# Changing an antibody Fv against a Neorhizobium GAF domain-containing protein

The binder covered a largely helical surface of a GAF domain-containing protein from Neorhizobium, where aspartates and glutamates lined the helices and a connecting loop, next to a group of aromatic side chains. All structures and outcomes described here were computed, and none was measured.

Target sequence: MMDKRLIERELLLSALDEDAVLSAAENLLEKTGADVNEVLAFACRLAEDGFLEFYKYADDQAPVVIGPEEILTEIRDEPYGVFLQQTDATAGRLAILSQDGDGPVSA

Starting Fv: VH: QVQLQESGPGLVKPSQTLSLTCTVSGYSITSRLDINWIRQHPGKGLEWIGYIDEDGNTNYNPSLKSRVTISRDTSKNQFSLKLSSVTAADTAVYYCARLRERLSYWGQGTLVTVSS VL: DVVMTQSPLSLPVTLGQPASISCRSSQSLVNSWGRRFLEWFQQRPGQSPRLLIYGGSKRASGVPDRFSGSGSGTDFTLKISRVEAEDVGVYYCYQSKEFPYTFGQGTKLEIK

Modelled complex:
């Protein structure tokens, strides 16, 4: 995984946009060269830590939150049918990442 | 909810520059705003004008590229469309749209008439 | 440029009957991972376009299940299983795989 800070920021922004998680991982592969499976694993760790969630639509009904342990199976069945969404912690985590980019100079 | 609103003069004289603004609201983190400009001539279909991404990179319809400029004012969550040397053929409803995979947002559109 | 060709351009339909709209692209709209960059928009009279179908086949939120999308590669289809009066409008296919992004010509659906 090439740049964990950049990948985390892009995944959290994708959660604000409710992108398909596979689409987000593919865009990060194109932008950064990061392996899709490693990006998906990172997204799962962010979900475990409460910084984003996964959901799908069951038969075009209201969204159903799914756990990180389920997303690989769900992606196999419907590759672009698993979406990211924000949690109460998403914006705060993004603000911390942005401050590091806009605040004191990093070495 | 994300909302887009186009604004600008409804009437522009031939040979002048058409100038429109798209204002985005309801999006609390603005570092990833990207916008398409799209127009629709009276009684006709949709024509993509161009796109500006979150980094300010633009792509324009080649049919309009010599006359179009799209820009972003990040301090105001606003995007600008400028189309120079207009003729009556540029009379259309102009839309700004944020087109994401699952989520798509369109402004209400604004009619711009090019007439003496 | 990716040319998007819709057929038919005019579609008069009897209420309650099915409707089908074809969209063909001059290049594949599917990337090497299988992602389909094809959307269908509906524009009702006097309104802005709205998203009906994304990724070739997925219904957008709030879209009735009588709408379905199918296809892959260069050939895509929008179907309405039973046309209702509220379905009157113009339907556009749209690709966002390659710049410039392009729309089909539109298909005007009218009730006979």
């Amino acid at each position: 995984m090439m740049d964990k800070r950049l990948i985390e920021r892009e995944l959290l922004l994708s959660a604000l946009d409710e992108d398909a998680v596979l689409s987000a991982a593919e865009n990060l592969l194109e932008k950064t060269g990061a392996d899709v499976n490693e990006v998906l694993a990172f997204a799962c760790r962010l979900a475990e830590d409460g910084f984003l969630e996964f959901y799908k639509y069951a038969d075009d009904q209201a969204p159903v939150v799914i756990g990180p342990e389920e997303i690989l199976t769900e992606i196999r069945d419907e590759p672009y049918g698993v979406f990211l969404q924000q949690t109460d912690a998403t914006a705060g985590r993004l603000a911390i990442l942005s401050q590091d980019g806009d605040g004191p100079v990093s070495a | 909810q994300v909302q887009l609103q186009e604004s600008g003069p409804g009437l522009v004289k031939p040979s002048q520059t058409l100038s429109l603004t798209c204002t985005v609201s309801g999006y609390s983190i603005t570092s990833r705003l990207d916008i398409n400009w799209i127009r629709q001539h009276p009684g006709k279909g949709l024509e993509w004008i161009g796109y500006i991404d979150e980094d300010g990179n633009t792509n324009y319809n080649p049919s309009l590229k010599s006359r179009v400029t799209i820009s972003r004012d990040t301090s105001k969550n606003q995007f600008s469309l400028k189309l120079s040397s207009v003729t009556a053929a540029d009379t259309a409803v102009y839309y700004c749209a944020r087109l994401r995979e699952r989520l798509s947002y369109w402004g209400q559109g604004t009619l711009v008439t090019v007439s003496s | 440029d990716v040319v998007m060709t819709q057929s038919p351009l005019s579609l008069p339909v009897t209420l309650g009957q099915p409707a089908s709209i074809s969209c063909r692209s001059s290049q594949s709209l599917v990337n090497s991972w299988g992602r389909r960059f094809l959307e269908w928009f509906q524009q009702r009279p006097g309104q802005s376009p709205r998203l009906l179908i994304y990724g070739g086949s997925k219904r957008a939120s709030g879209v009735p299940d009588r709408f379905s999308g199918s296809g892959s590669g260069t050939d895509f289809t929008l179907k309405i299983s039973r046309v209702e009066a509220e379905d009157v409008g113009v339907y556009y296919c749209y690709q966002s795989k390659e710049f410039p992004y392009t729309f089909g010509q539109g298909t005007k659906l009218e009730i006979k």

Binder residues are marked HC (heavy chain) or LC (light chain), with sequential numbering along each chain. Every mutant was made from and compared with the parent sequence, the best design up to that point.

1. HC Arg100→Gln, HC Glu101→Asp, LC Gly34→Ser and LC Arg35→Lys together ranked far worse. HC Arg100 had formed salt bridges with target Asp17 and Asp19, HC Glu101 had hydrogen-bonded to target Ser23, and both LC residues had touched target Tyr80, the glycine only lightly. The mutant could not be placed reliably. Losing a positive charge beside two aspartates was a plausible cause, though it was not isolated.

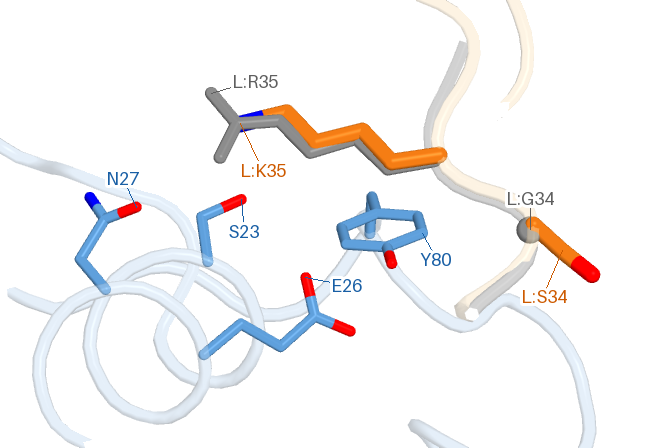
LC Arg35→Lys and LC Gly34→Ser are overlaid on the parent pose near target Ser23, Glu26 and Tyr80, with old side chains gray, new ones orange and target residues blue. Dashes in these pictures mark polar contacts in a single prediction; the text follows the consensus of the predictions, so the two can differ.

2. Pairing HC Arg32→Tyr with HC Arg102→Ser was far inferior by the score. HC Arg32 had made salt bridges to target Glu10, Asp17 and Asp19. HC Arg102 had paired with target Glu18, hydrogen-bonded to Tyr55 and Tyr57, and rested against Phe83. No dependable complex emerged, perhaps because neither replacement could offset the acidic surface.

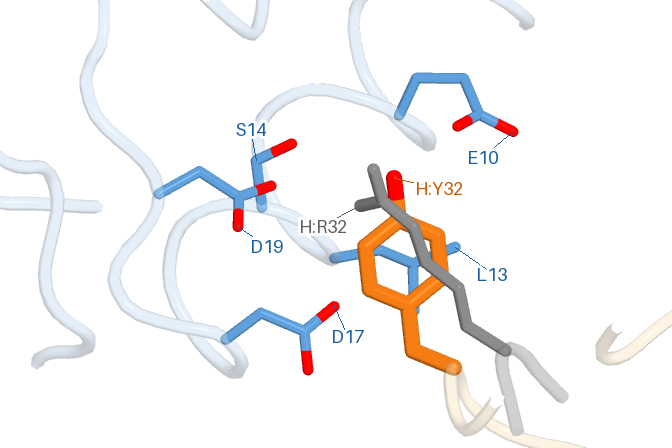
HC Arg32→Tyr is overlaid on the parent pose near target Glu10, Asp17 and Asp19.

3. With HC Asp55→Phe and HC Leu103→Ala, the mutant ranked far better and became the parent sequence. The aspartate had lacked a regular partner, whereas the phenylalanine lay against target Leu6, Lys31 and Thr32. The alanine gave up the leucine's contacts with target Asp17 and Glu18. The binder also moved, and HC Arg32 lost its links to target Glu10, Leu13 and Ser14. Either the new ring packing or withdrawing a greasy side chain from two acids might have helped.

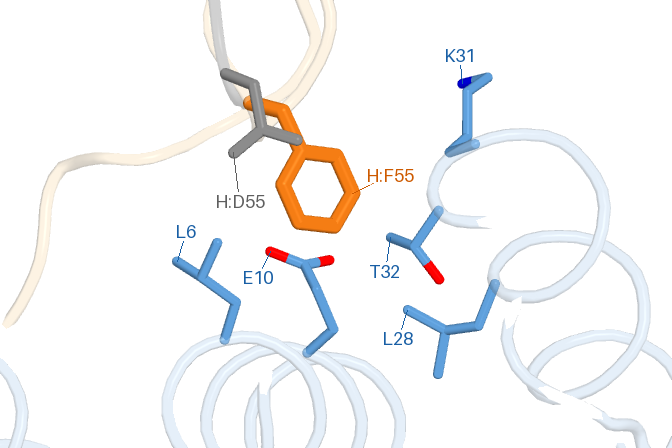
HC Asp55→Phe is shown near target Leu6, Lys31 and Thr32, with the old binder overlaid on the new pose.

4. HC Arg32→Ile plus HC Phe55→Trp ranked far worse. The arginine had by now lain alongside target Arg9, while the isoleucine found no lasting partner. The tryptophan reached target Leu6, Ile7, Leu28 and Thr32, but the binder moved, separating HC Ile29 from target Leu94. Either change could have been responsible.

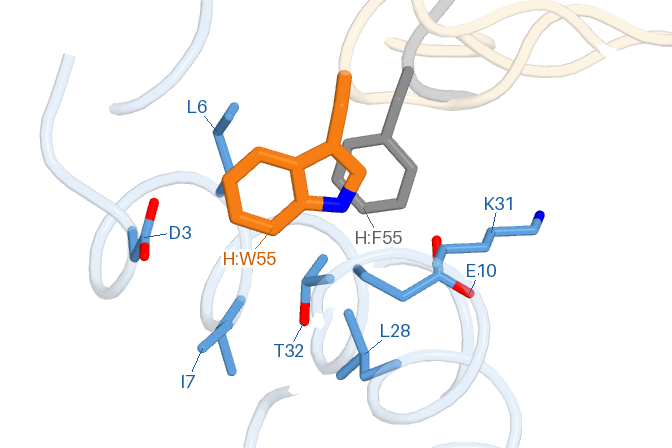
HC Phe55→Trp is shown with target Leu6, Ile7, Leu28 and Thr32.

5. The single change HC Ala103→Lys was superior by the score and was carried forward. Where alanine had made no consistent contact, lysine extended from CDR-H3 along target Asp17 and formed a salt bridge with Glu18. HC Arg100 also gained a hydrogen bond to target Ser14. A long, positive side chain appeared to suit this acidic stretch.

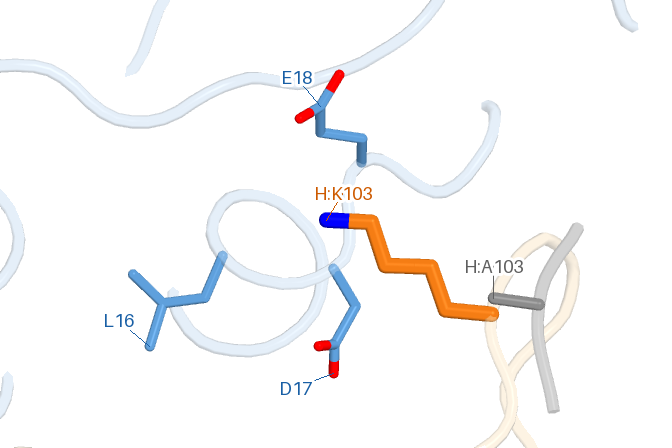
HC Ala103→Lys is shown with target Leu16, Asp17 and Glu18.

6. LC Trp33→Tyr ranked level with the parent sequence and was not kept. Both rings only grazed target Glu26 and Tyr80, so this CDR-L1 position probably had little to gain or lose from the exchange.

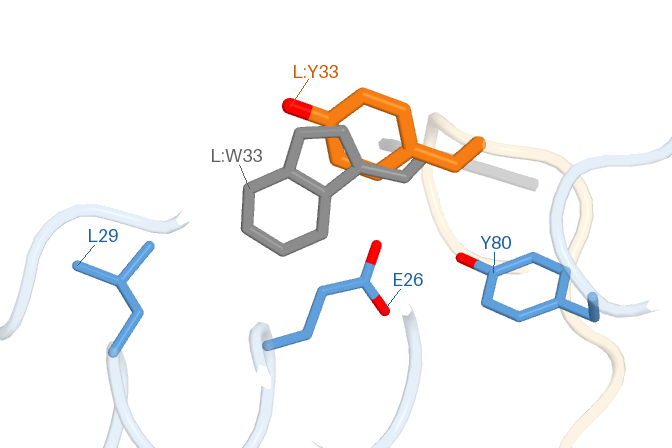
LC Trp33→Tyr is shown with target Glu26, Leu29 and Tyr80.

7. A mutant combining HC Arg32→Ala, HC Glu54→Tyr, HC Arg100→His and LC Trp33→Tyr was far inferior by the score. In the parent sequence, HC Arg100 had formed salt bridges with target Glu10, Asp17 and Asp19, HC Glu54 had paired with target Lys31, and HC Arg32 had hydrogen-bonded to the backbone of target Gly101. The mutant's position was uncertain. Since the LC change had been neutral alone, the HC changes were the likelier cause.

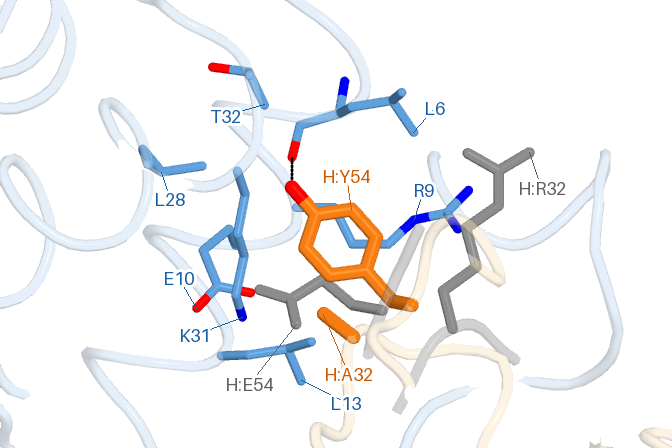
HC Glu54→Tyr and HC Arg32→Ala are shown with target Arg9, Glu10 and Lys31.

8. HC Tyr27→Phe, HC Ser28→Met, HC Tyr105→Ile and LC Tyr54→Thr ranked far worse as a set. Both HC tyrosines had hydrogen-bonded to target Asp17, and neither replacement had a hydroxyl to offer, although the phenylalanine still met target Leu16. The other two positions lost only faint contacts. Depriving Asp17 of two partners was a reasonable explanation, though unproven.

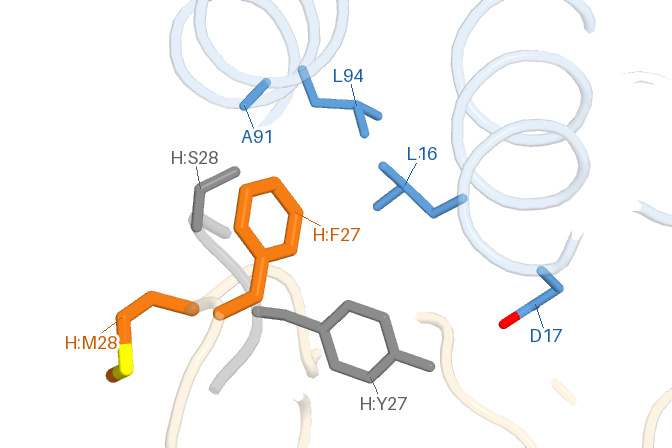
HC Tyr27→Phe and HC Ser28→Met are shown with target Leu16, Asp17 and Ala91.

9. HC Ser28→Asn left the ranking essentially unchanged, and the parent sequence stayed. Serine had skimmed target Ala91, Leu94 and Ala95, and asparagine skimmed only Ala91. This CDR-H1 position seemed to contribute little.

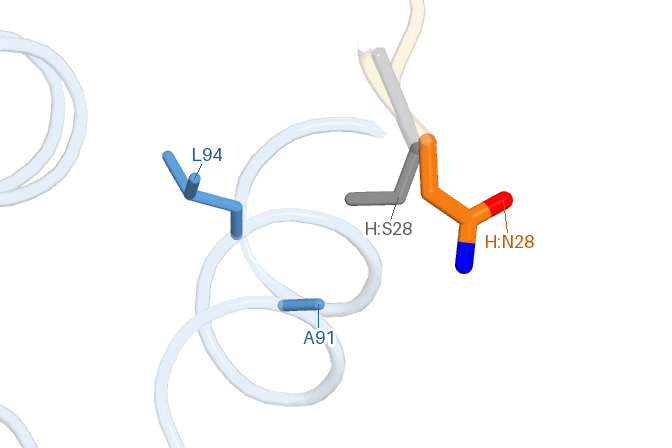
HC Ser28→Asn is shown with target Ala91 and Leu94.

10. Together, HC Thr30→Val, HC Phe55→Asp, LC Asn31→Arg and LC Trp33→Tyr ranked better, and all four entered the parent sequence. As the binder resettled, LC Arg31 formed a salt bridge with target Glu30, and LC Tyr33 hydrogen-bonded to the same acid. Their predecessors had only brushed target Glu26 and Tyr80. HC Asp55 traded the ring's packing for salt bridges with target Arg9 and Lys31, while HC Val30 lost a faint contact with target Ser98. No single change could be credited, but HC Asp55, unengaged at the start, showed how contacts depended on context.

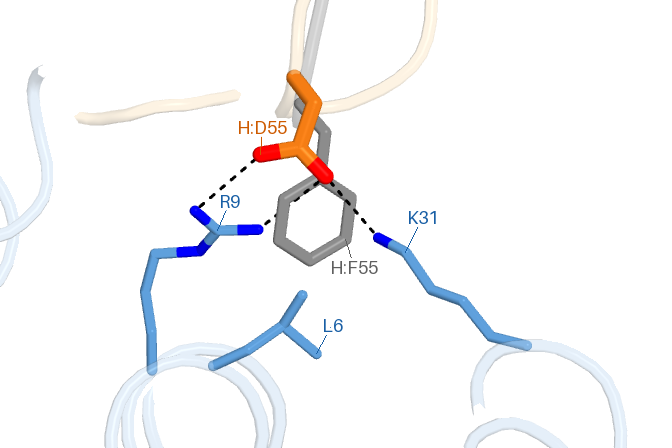
HC Phe55→Asp is shown near target Leu6, Arg9 and Lys31, with the old binder overlaid on the new pose.

11. On its own, HC Arg102→Leu was far inferior by the score. The arginine had hydrogen-bonded to target Tyr55 and the Glu18 backbone while lying against Asp19 and Phe83. With leucine, no trustworthy arrangement was found. The site apparently needed arginine's reach and polar tip, which a hydrocarbon could not supply.

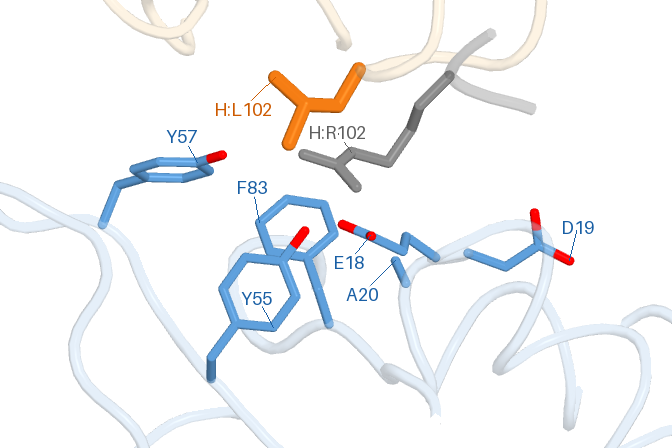
HC Arg102→Leu is shown with target Glu18, Asp19, Tyr55 and Phe83.

12. HC Tyr27→His ranked worse. Tyrosine had covered target Leu16 and Asp17 and hydrogen-bonded to the latter, whereas histidine held no persistent contact. Although histidine can donate a hydrogen bond, it was probably too short to do so here.

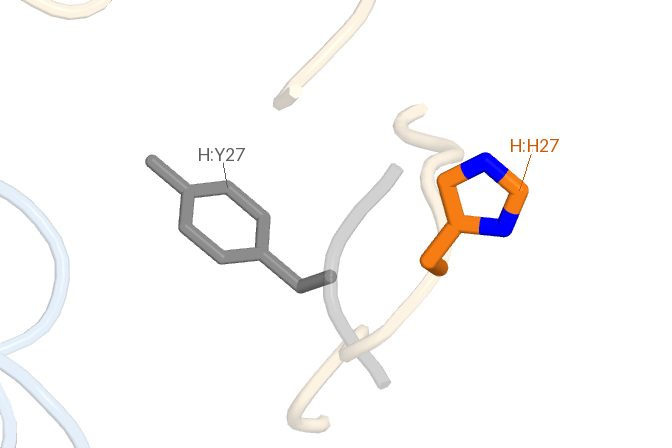
HC Tyr27→His is shown with the old binder overlaid on the new pose and no target residue near enough to draw.

13. The mutant bearing HC Arg98→His and LC Gly34→Lys ranked far worse. The arginine's salt bridge with target Asp17 became a hydrogen bond, and the lysine, like the glycine, scarcely reached target Tyr80. The binder moved, and HC Tyr27 no longer lay against target Asp17. Histidine is mostly uncharged, so weaker charge pairing may have contributed, as may losing a flexible glycine.

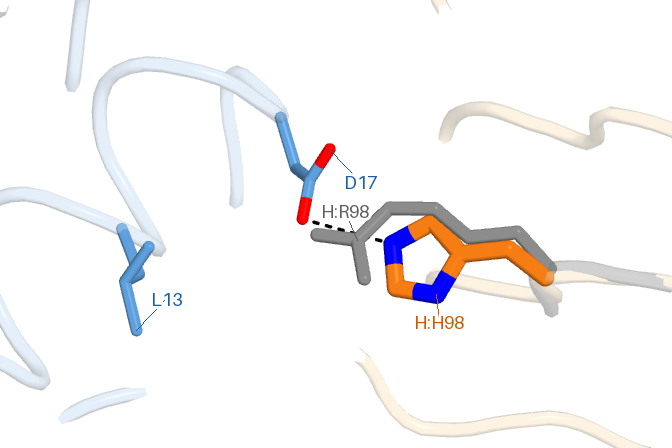
HC Arg98→His is shown with target Leu13 and Asp17.

14. By the score, HC Arg32→Lys, HC Arg98→Asn, LC Tyr33→Asn and LC Arg35→Ser made a far inferior combination. The three arginines had formed salt bridges with target Asp102, Asp17 and Glu26, respectively, and the tyrosine had hydrogen-bonded to target Glu30. The new complex was too uncertain to read, but removing two positive charges probably hurt.

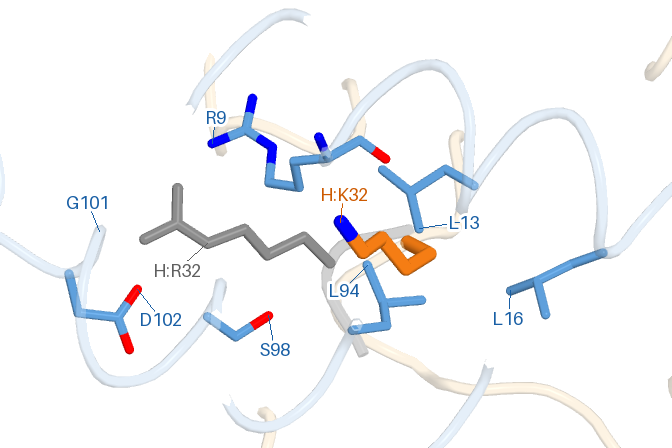
HC Arg32→Lys is overlaid on the parent pose near target Arg9, Gly101 and Asp102.

15. HC Arg102→His with LC Tyr33→His ranked far worse. HC His102 kept contact with the target's Glu18 backbone and Phe83 but hydrogen-bonded to Tyr57 in place of Tyr55. LC His33 left target Glu30, bonding to Glu26 and touching Tyr80. The binder's position changed, and HC Tyr27, Ile29 and Glu54 lost some packing. Reasonable local contacts apparently did not make up for the shorter, largely neutral side chains.

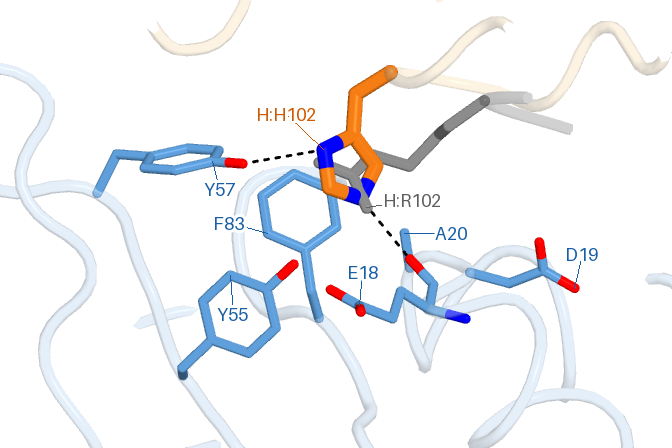
HC Arg102→His is shown with target Glu18, Tyr55, Tyr57 and Phe83.

16. Making both HC Ser28→Gly and LC Arg35→Val gave a mutant far inferior by the score. LC Arg35 had hydrogen-bonded to target Ser23 and Asn27 and paired with Glu26, but valine retained only the contact with target Tyr80. Glycine lost just a light touch on target Ala91. The missing polar network seemed the likelier cause, although added backbone flexibility could not be excluded.

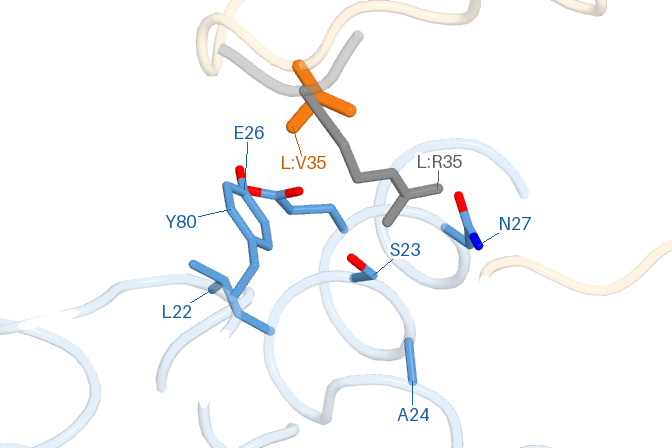
LC Arg35→Val is shown with target Ser23, Glu26, Asn27 and Tyr80.

17. HC Ser28→Pro was about equal by the score and was not adopted. Proline sat against target Leu16 and Ala91, where serine had merely brushed Ala91. Meanwhile HC Ile29 lost its contact with target Ala91, and HC Glu54 with target Leu13, possibly cancelling any gain.

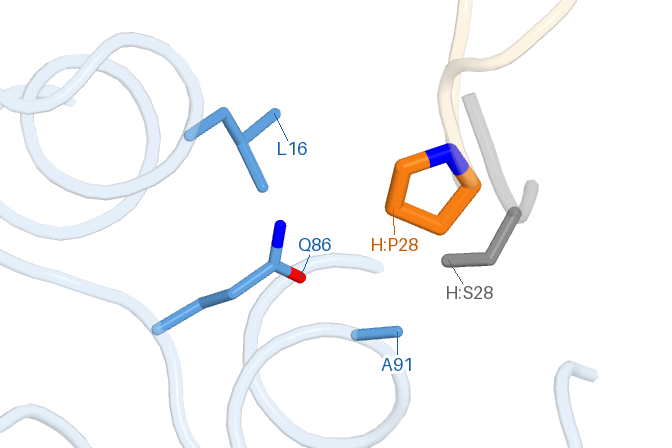
HC Ser28→Pro is shown with target Leu16, Gln86 and Ala91.

18. LC Tyr33→Ser ranked on a par with the parent sequence, which was retained. Serine gave up the ring's packing against target Glu26 and Glu30 and its hydrogen bond to Glu30, keeping only glancing contacts with Glu26 and Tyr80. The contacts did not explain the tie, which suggested that the tyrosine was dispensable.

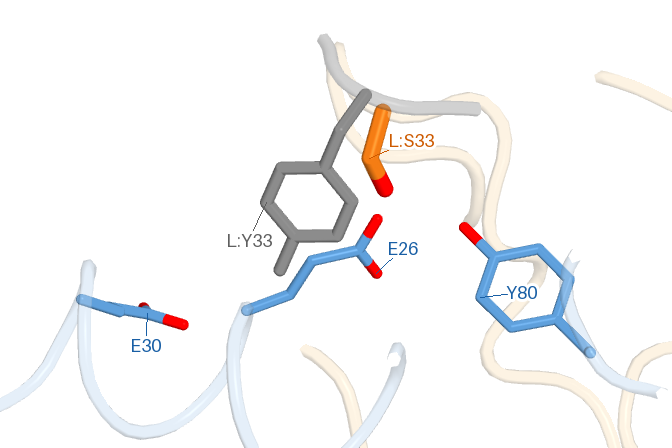
LC Tyr33→Ser is shown with target Glu26, Glu30 and Tyr80.

The best design overall was mutant 10, which ranked far better than the start and had a confidently predicted interface. It carried HC Thr30→Val, HC Leu103→Lys, LC Asn31→Arg and LC Trp33→Tyr, with HC position 55 back at aspartate.

Final Fv: VH: QVQLQESGPGLVKPSQTLSLTCTVSGYSIVSRLDINWIRQHPGKGLEWIGYIDEDGNTNYNPSLKSRVTISRDTSKNQFSLKLSSVTAADTAVYYCARLRERKSYWGQGTLVTVSS VL: DVVMTQSPLSLPVTLGQPASISCRSSQSLVRSYGRRFLEWFQQRPGQSPRLLIYGGSKRASGVPDRFSGSGSGTDFTLKISRVEAEDVGVYYCYQSKEFPYTFGQGTKLEIK

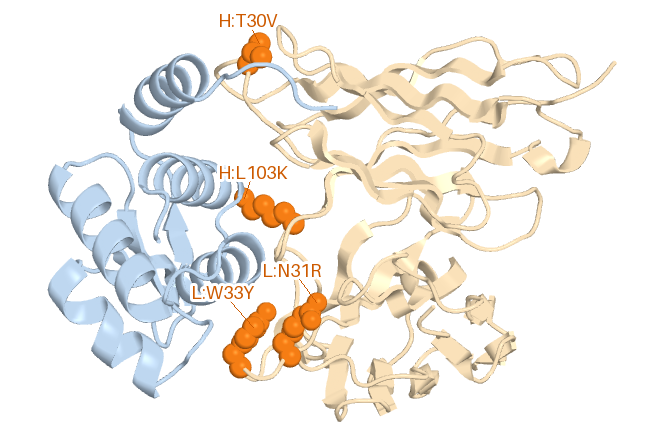
The whole final complex is shown with the target pale blue, the binder pale orange and side chains that differ from the start as orange spheres.

The predictions favored long, positive side chains and hydrogen-bond donors around target Asp17, Glu18 and Asp19. Single changes gave the clearest support to HC Arg102, which also reached target Tyr55 and Phe83, to HC Lys103 and to HC Tyr27. Combined changes pointed less directly to HC Arg98, Arg100 and Tyr105 around target Asp17, to HC Arg32, and to LC Arg35 against target Ser23, Glu26 and Asn27. LC Arg31 extended this charge pairing to target Glu30, though its effect was never isolated.

There was more freedom at HC position 28 and LC position 33, and HC position 55 accommodated phenylalanine or aspartate in different settings. The changes to avoid, by these predictions, were shortening or neutralizing the interface arginines and removing the tyrosine hydroxyls directed at target Asp17.